The target is a SPOR domain-containing protein.

Target sequence: MTKYILVLYMCSMLSNNCPSSHYPGYQFETHTSCVEYGYRLAYGTFKNLEEMEEFEQEYIENSKIVVKFECKEINVPKPIVPPAKPKTNA

Starting nanobody, numbered sequentially along the chain: QVQLQESGGGLVQAGGSLRLSCAASGRTSGILDMAWFRQTPGKEREFVAAITLSDDYTLYADSVKGRLTISRGNAKNTVSLQMNVLKPDDTAVYYCAAARLQGLRVPTYWGQGTQVTVSS

Structure prediction before any mutation:
Amino acid sequence: MTKYILVLYMCSMLSNNCPSSHYPGYQFETHTSCVEYGYRLAYGTFKNLEEMEEFEQEYIENSKIVVKFECKEINVPKPIVPPAKPKTNA
Amino acid sequence: QVQLQESGGGLVQAGGSLRLSCAASGRTSGILDMAWFRQTPGKEREFVAAITLSDDYTLYADSVKGRLTISRGNAKNTVSLQMNVLKPDDTAVYYCAAARLQGLRVPTYWGQGTQVTVSS
Repeated sequence: MTKYILVLYMCSMLSNNCPSSHYPGYQFETHTSCVEYGYRLAYGTFKNLEEMEEFEQEYIENSKIVVKFECKEINVPKPIVPPAKPKTNA
Repeated sequence: QVQLQESGGGLVQAGGSLRLSCAASGRTSGILDMAWFRQTPGKEREFVAAITLSDDYTLYADSVKGRLTISRGNAKNTVSLQMNVLKPDDTAVYYCAAARLQGLRVPTYWGQGTQVTVSS
């Protein structure tokens, strides 16, 4: 069955490199739901970069840091459980 | 750096309800979202629900939609999982997770888990 996974990247547009990524492990039923979560997570991530002591504002500005994401299609095997008797037989 | 403490697990009869809670402490600035996972013996850990901390957007696994509700708790960096119409198949150890920005990486922190047992 088709599912989608979210991959988060932190990129420098100065170098066009995305030196890190994050895969939160959630699976989405639709591409649209993945994209919606991705935008929200990316915005929140960027705002946290501005607030973290580990990054000076100059570094973020000079390196032209941007948070990007992808929603990748995957095929997930359906769960294999022993078939239960149909409920209609009860 | 981030400690997660779950509470609210226990024994309940099928059809009943429980409310799980998870509180994050320590270095909590930079937490991006929080989530619940569950695990039964012999199976891989299964995603249950997640919520973004910036704007409270929620995501649910199909297996729990309509029965379980994730929400922010009253205290900062606290999330809850309201569990209704519980079934024996919901029996598992429930883990709280938080993804926190640390440098250019986003490590995930895990709680120790809380047991939920649903008797028939």

The structures and binding outcomes here are all computed, with no affinity measurements behind them.

## Variant 1: S29->T

What does S29->T do in the nanobody's CDR1?

Prediction: Computed binding holds steady, so the starting design remains the current lead. Serine only grazes the target's M52, while threonine, with an extra methyl group, rests against the target's E51. That small added contact brings no evident benefit.

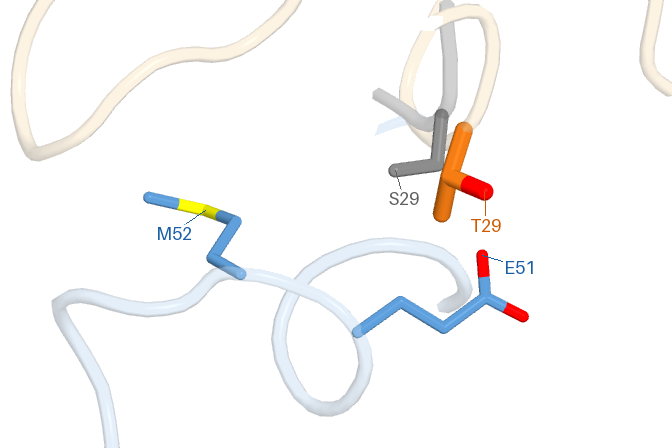
S29->T beside the target's E51 and M52, with the old side chain gray, the new one orange and target residues blue. These views use one predicted model apiece and draw its polar contacts as dashes; the description keeps to bonds found in a majority of the models.

## Variant 2: T52->W

How does T52->W in CDR2 fare?

Prediction: Computed binding goes down sharply, and the swap is dropped. Threonine sits against Y37 on a target helix. With tryptophan there is no reliable pose from which to read contacts, but its double ring is probably too large for this spot.

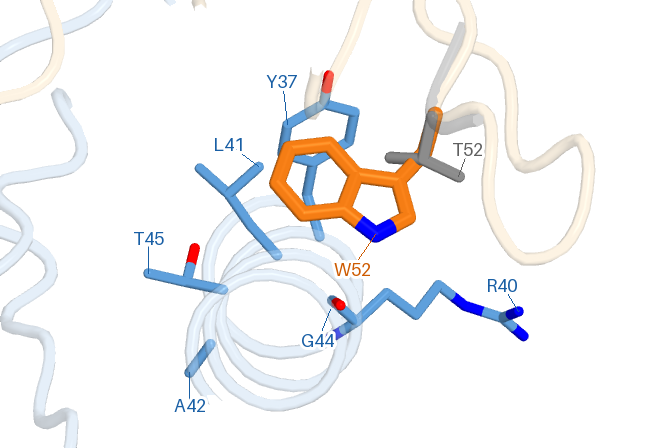
T52->W laid onto the earlier design's pose, with the target's Y37, R40, L41, G44 and T45.

## Variant 3: L101->F

What follows from L101->F in CDR3?

Prediction: Computed binding goes down, and L101 stays. Leucine nestles among the target's M10, N48, L49 and M52, a largely hydrophobic patch. Phenylalanine reaches the target's T45 but loses L49, and the nanobody shifts. The flat ring seems to fit less well than the branched chain.

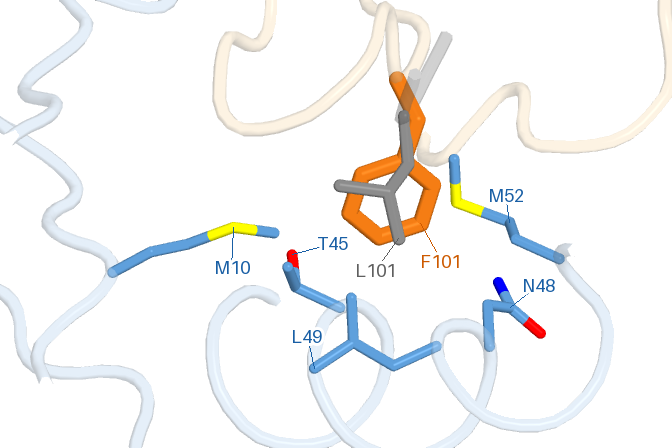
L101->F among the target's M10, T45, N48, L49 and M52.

## Variant 4: Y57->I

What is the effect of Y57->I in CDR2?

Prediction: A steep fall in computed binding rules this swap out. Tyrosine hydrogen-bonds to the target's E36 and lies against Y37 and R40 on the same helix. Isoleucine keeps only the R40 contact. Without a ring or hydroxyl, it apparently cannot span this surface.

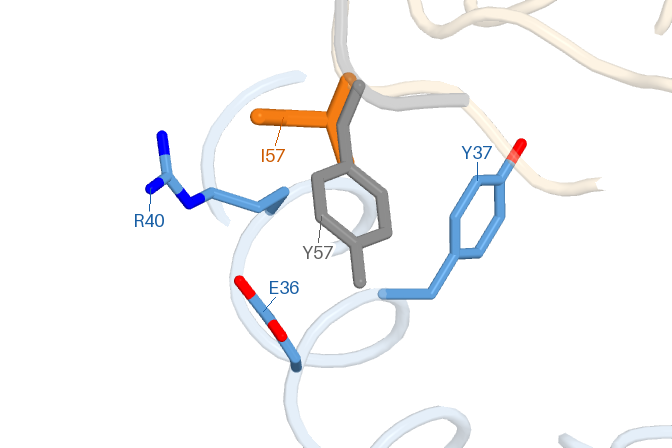
Y57->I with the target's E36, Y37 and R40.

## Variant 5: Y57->V

And Y57->V at the same position?

Prediction: Computed binding goes down, though less than with isoleucine, and Y57 is retained. Valine also touches only the target's R40, giving up E36 and Y37. The pose moves and the nanobody's A50 meets the target's Y37, which may partly compensate.

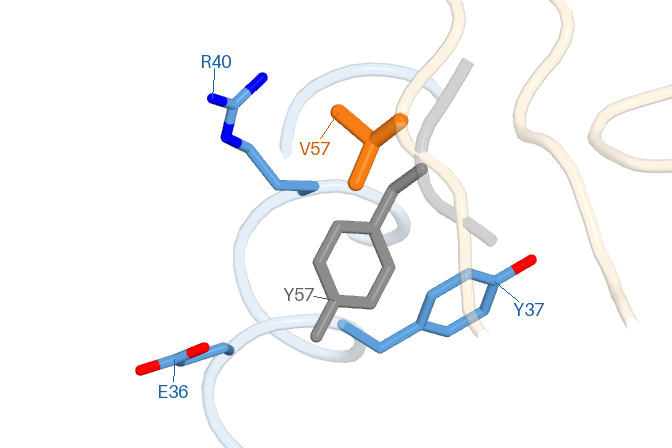
Y57->V with the target's E36, Y37 and R40.

## Variant 6: L101->W

How does CDR3 respond to L101->W?

Prediction: Computed binding is about the same, so leucine stays. Tryptophan keeps the target's M10 and M52 and trades N48 and L49 for L8, S20 and T45. Elsewhere, the nanobody's R27 gains a salt bridge to the target's E53, while its L32 and L104 lose the target's N48 and F55, respectively. Gains and losses appear to cancel, and bulk alone cannot explain phenylalanine's result.

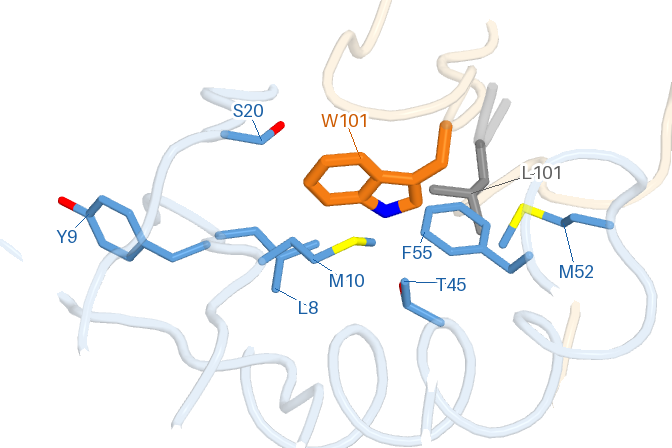
L101->W among the target's L8, M10, S20, T45, M52 and F55.

## Variant 7: L32->I

Does L32->I in CDR1 make a difference?

Prediction: There is little change in computed binding, and the current lead stands. Leucine lies along the target's helical L41, T45 and N48. Isoleucine keeps L41 and T45 but misses N48, while the nanobody's D33 picks up the target's L41. Either hydrophobic shape seems acceptable.

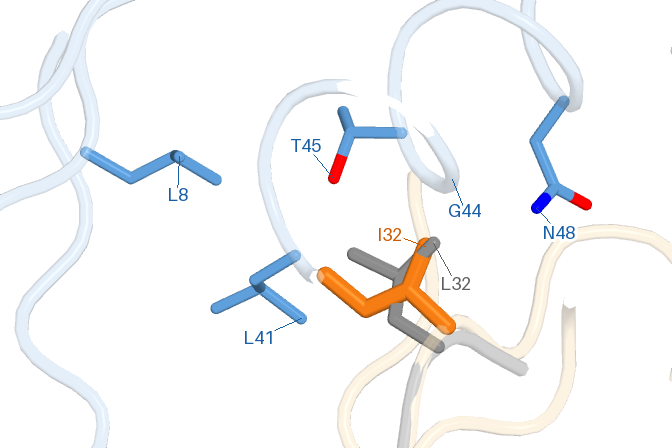
L32->I near the target's L41, G44, T45 and N48.

## Variant 8: G30->F

What happens with G30->F in CDR1?

Prediction: Computed binding goes up, and this variant becomes the current lead. Glycine offers a backbone hydrogen bond to the target's N48. Phenylalanine replaces that with a broad contact across the target's N48, E51 and M52, where a helix gives way to a loop. The ring likely helps by covering surface that glycine leaves bare, including the hydrophobic methionine.

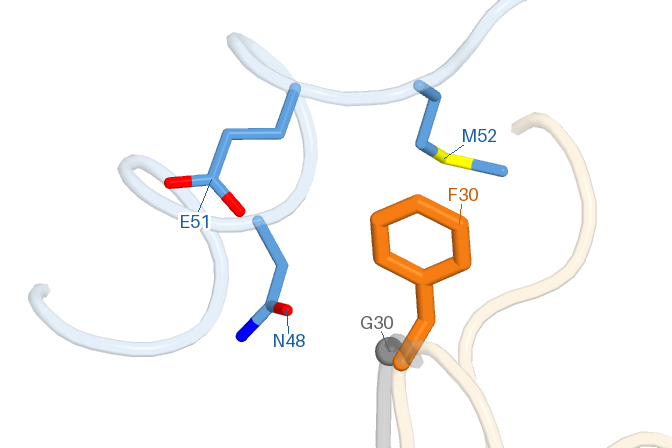
G30->F with the target's N48, E51 and M52.

## Variant 9: T52->N

With F30 in place, what does T52->N do in CDR2?

Prediction: Computed binding stays level, and T52 is kept. Asparagine preserves the contact with the target's Y37 and adds a hydrogen bond to the backbone of its R40. The nanobody's L104 also reaches the target's I65. A modest polar side chain evidently fits, though the new bond may only repay the cost of shedding water.

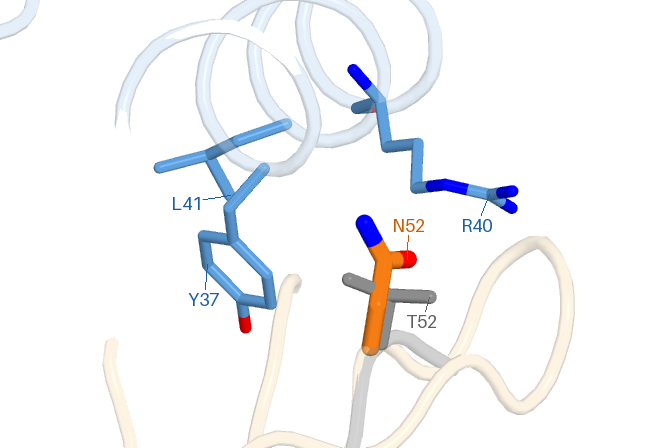
T52->N with the target's Y37, R40 and L41.

## Variant 10: T108->D

Where does T108->D in CDR3 take the design?

Prediction: Up goes computed binding, and the current lead now carries G30->F + T108->D. Threonine and aspartate both merely brush H22 on a target strand, so direct contacts do not explain the gain. An effect on the shape or solvation of CDR3 is possible.

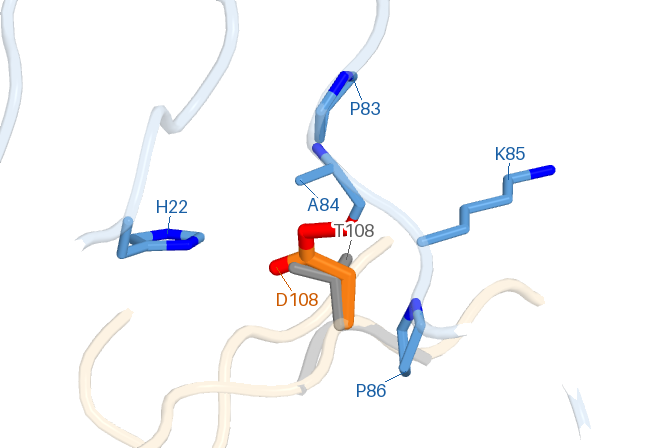
T108->D with the target's H22, P83, A84, K85 and P86.

## Variant 11: D108->K

What if D108->K reverses that charge?

Prediction: Computed binding is essentially unchanged, so D108 remains. Lysine makes fuller contact with the target's H22 and hydrogen-bonds to the backbone of its Y23 and P24. The nanobody's D33 also settles against the target's Y26. Since opposite charges do about equally well, a negative charge does not seem to be required.

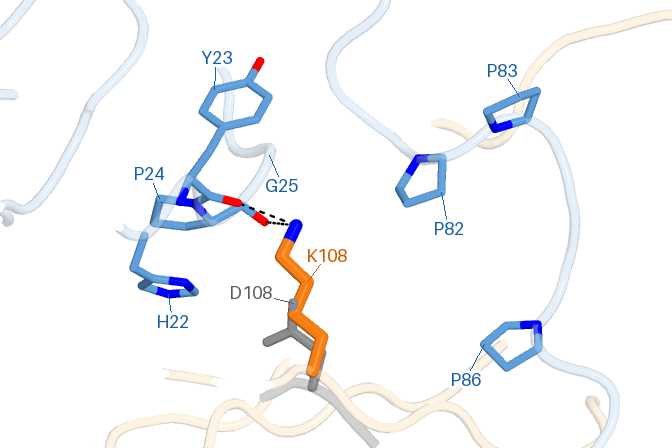
D108->K with the target's H22, Y23, P24 and G25.

## Variant 12: Y57->E

How does Y57->E play out in CDR2?

Prediction: Computed binding goes down heavily, and the swap is discarded. Tyrosine touches the target's E36, Y37 and R40 and hydrogen-bonds to E36, whereas the glutamate variant has no dependable pose. Glutamate might in principle pair with the target's R40, but it removes the ring and could repel E36.

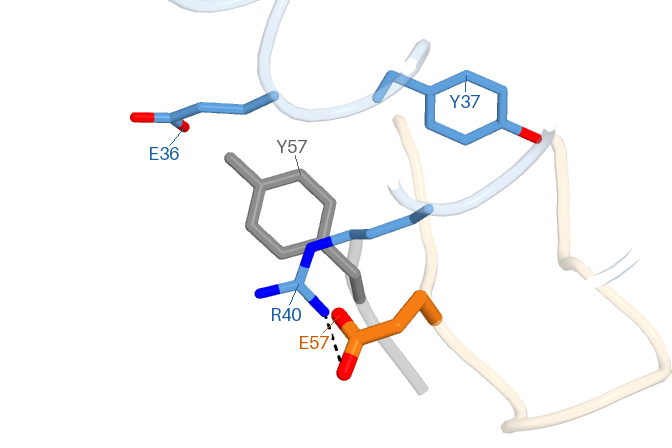
Y57->E with the target's E36, Y37 and R40.

## Variant 13: D108->G

What comes of D108->G in CDR3?

Prediction: This swap sends computed binding down and is not kept. Aspartate skims the target's H22, and glycine skims its P24. The nanobody's L101 gains the target's M10, but its V106 loses a backbone hydrogen bond to the target's H22. Glycine's flexibility may loosen this stretch of CDR3.

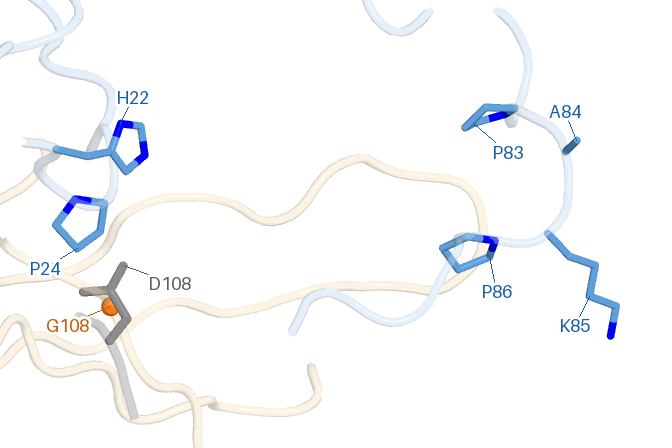
D108->G with the target's H22, P24 and P83 to P86.

## Variant 14: L101->F

What does L101->F do alongside F30 and D108?

Prediction: Computed binding goes down steeply, so the current lead keeps leucine. Here L101 touches the target's T45, N48, L49 and M52. Phenylalanine gains M10 but loses N48 and L49, and the pose shifts. The nanobody's F30 and L32 both leave the target's N48, and its D62 leaves the target's E29. New contacts from the nanobody's D33 and L104 to the target's Y37 and P19, respectively, do not make up for this. Disturbing F30 may explain the larger penalty this time.

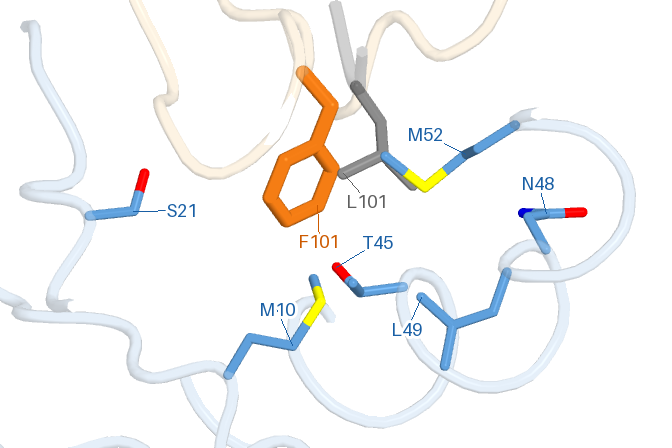
L101->F among the target's M10, S21, T45, N48, L49 and M52.

## Variant 15: I51->V

Does I51->V in CDR2 matter?

Prediction: Computed binding hardly moves, and I51 stays. Both side chains are only marginally in touch with the target's Y37, so removing one carbon changes little at the interface.

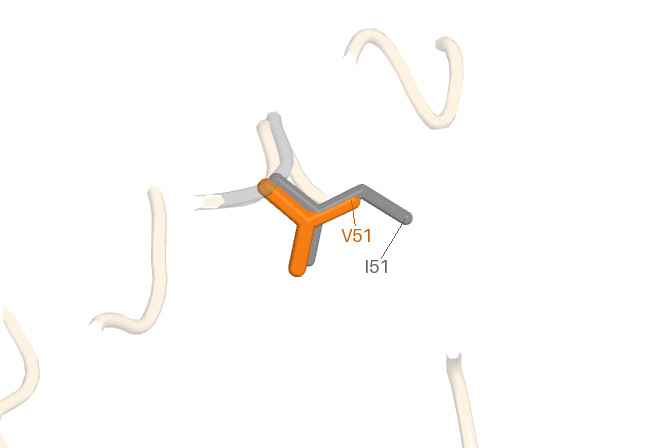
I51->V, with no target residue near enough to be drawn.

## Variant 16: V106->I

What is the result of V106->I in CDR3?

Prediction: No real change in computed binding, and valine is retained. Both residues lean on the target's H22 and form a backbone hydrogen bond with it. The site appears to accept a slightly larger hydrophobic side chain without rewarding it.

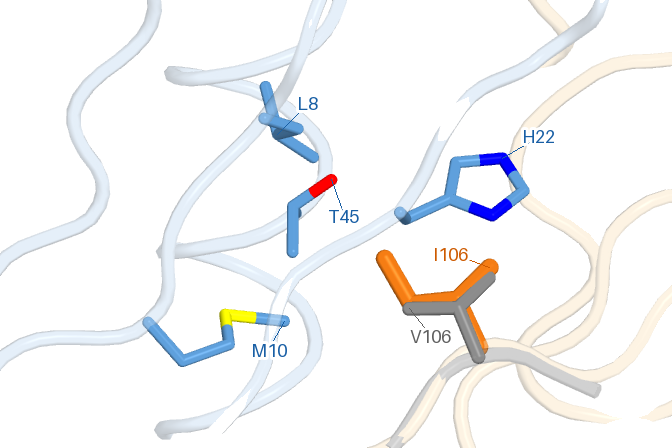
V106->I with the target's L8, M10, H22 and T45.

## Variant 17: A50->G

How does the design take A50->G in CDR2?

Prediction: Computed binding goes down, leaving A50 in place. Alanine's methyl group presses against Y26 in a target loop, which glycine scarcely reaches. The nanobody's D33 also loses the target's L41. Even one methyl seems to matter in the fit around this tyrosine.

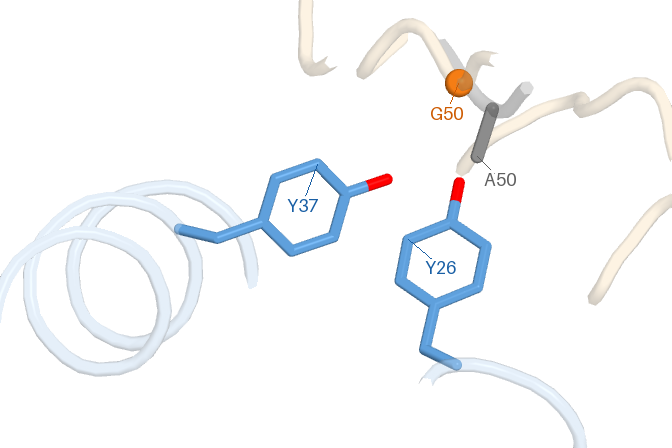
A50->G with the target's Y26 and Y37.

## Variant 18: D33->S

What about D33->S in CDR1?

Prediction: The swap takes computed binding down and is set aside. Aspartate hydrogen-bonds to the target's Y26 and Y37 and touches its L41. Serine keeps only the bond to Y26. A carboxylate can accept hydrogen bonds from both tyrosines, and serine is probably too short to bridge them.

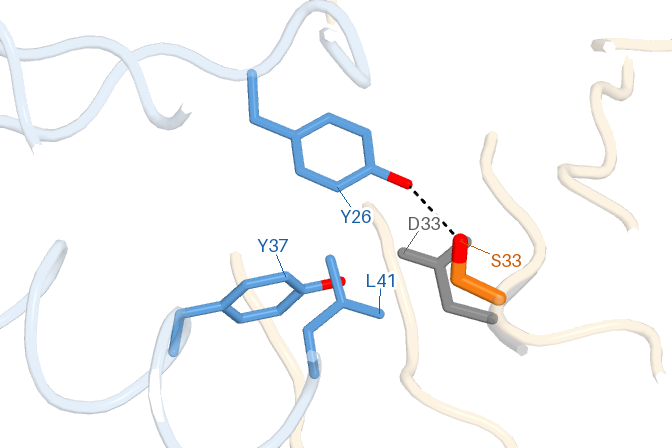
D33->S with the target's Y26, Y37 and L41.

## Variant 19: V106->T

What does V106->T do in CDR3?

Prediction: Computed binding goes down by a wide margin, and V106 stays. Threonine preserves both the contact and the backbone hydrogen bond with the target's H22, and the nanobody's L101 gains the target's M10, so the contacts do not account for the fall. Since isoleucine is tolerated, the likely cost is a polar hydroxyl in a spot suited to hydrocarbon.

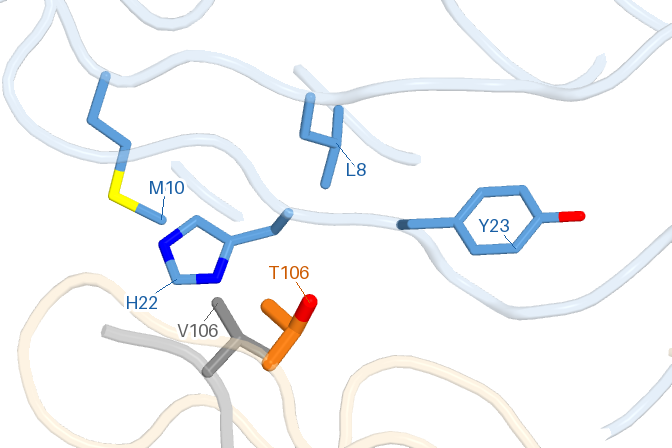
V106->T with the target's L8, M10, H22 and Y23.

## The final design

The best design overall carries G30->F + T108->D. Its computed binding is far above that of the starting nanobody, and its interface is predicted with confidence.

Final sequence: QVQLQESGGGLVQAGGSLRLSCAASGRTSFILDMAWFRQTPGKEREFVAAITLSDDYTLYADSVKGRLTISRGNAKNTVSLQMNVLKPDDTAVYYCAAARLQGLRVPDYWGQGTQVTVSS

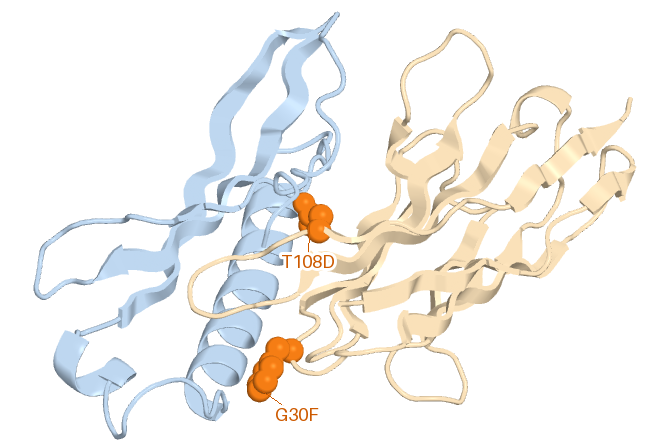
The final complex, with the target pale blue, the nanobody pale orange and the side chains that differ from the start as orange spheres.

## What this target wants

Around the target's Y26 and Y37, the predictions favor a close fit with well-placed hydrogen bonds. The nanobody's D33 bridges both tyrosines, and its A35, F37, F47, A50 and L59 surround the target's Y26. Of these, only 33 and 50 are varied, and shortening either lowers computed binding. Nanobody position 52 suits a modest side chain such as threonine or asparagine. Position 57 favors tyrosine, which spans the target's E36, Y37 and R40, alongside an untested salt bridge from the nanobody's D55 to R40.

Along the target's surface from T45 to M52, the predictions favor hydrophobic cover from the nanobody: phenylalanine at 30, leucine or isoleucine at 32, and leucine at 101, where tryptophan is also tolerated. Near the target's H22, they favor valine or isoleucine at nanobody position 106, with its backbone hydrogen bond intact, and aspartate or lysine at 108.

The nanobody swaps to avoid, on these predictions, are serine at 33, glycine at 50 or 108, tryptophan at 52, phenylalanine at 101, threonine at 106, and isoleucine, valine or glutamate at 57.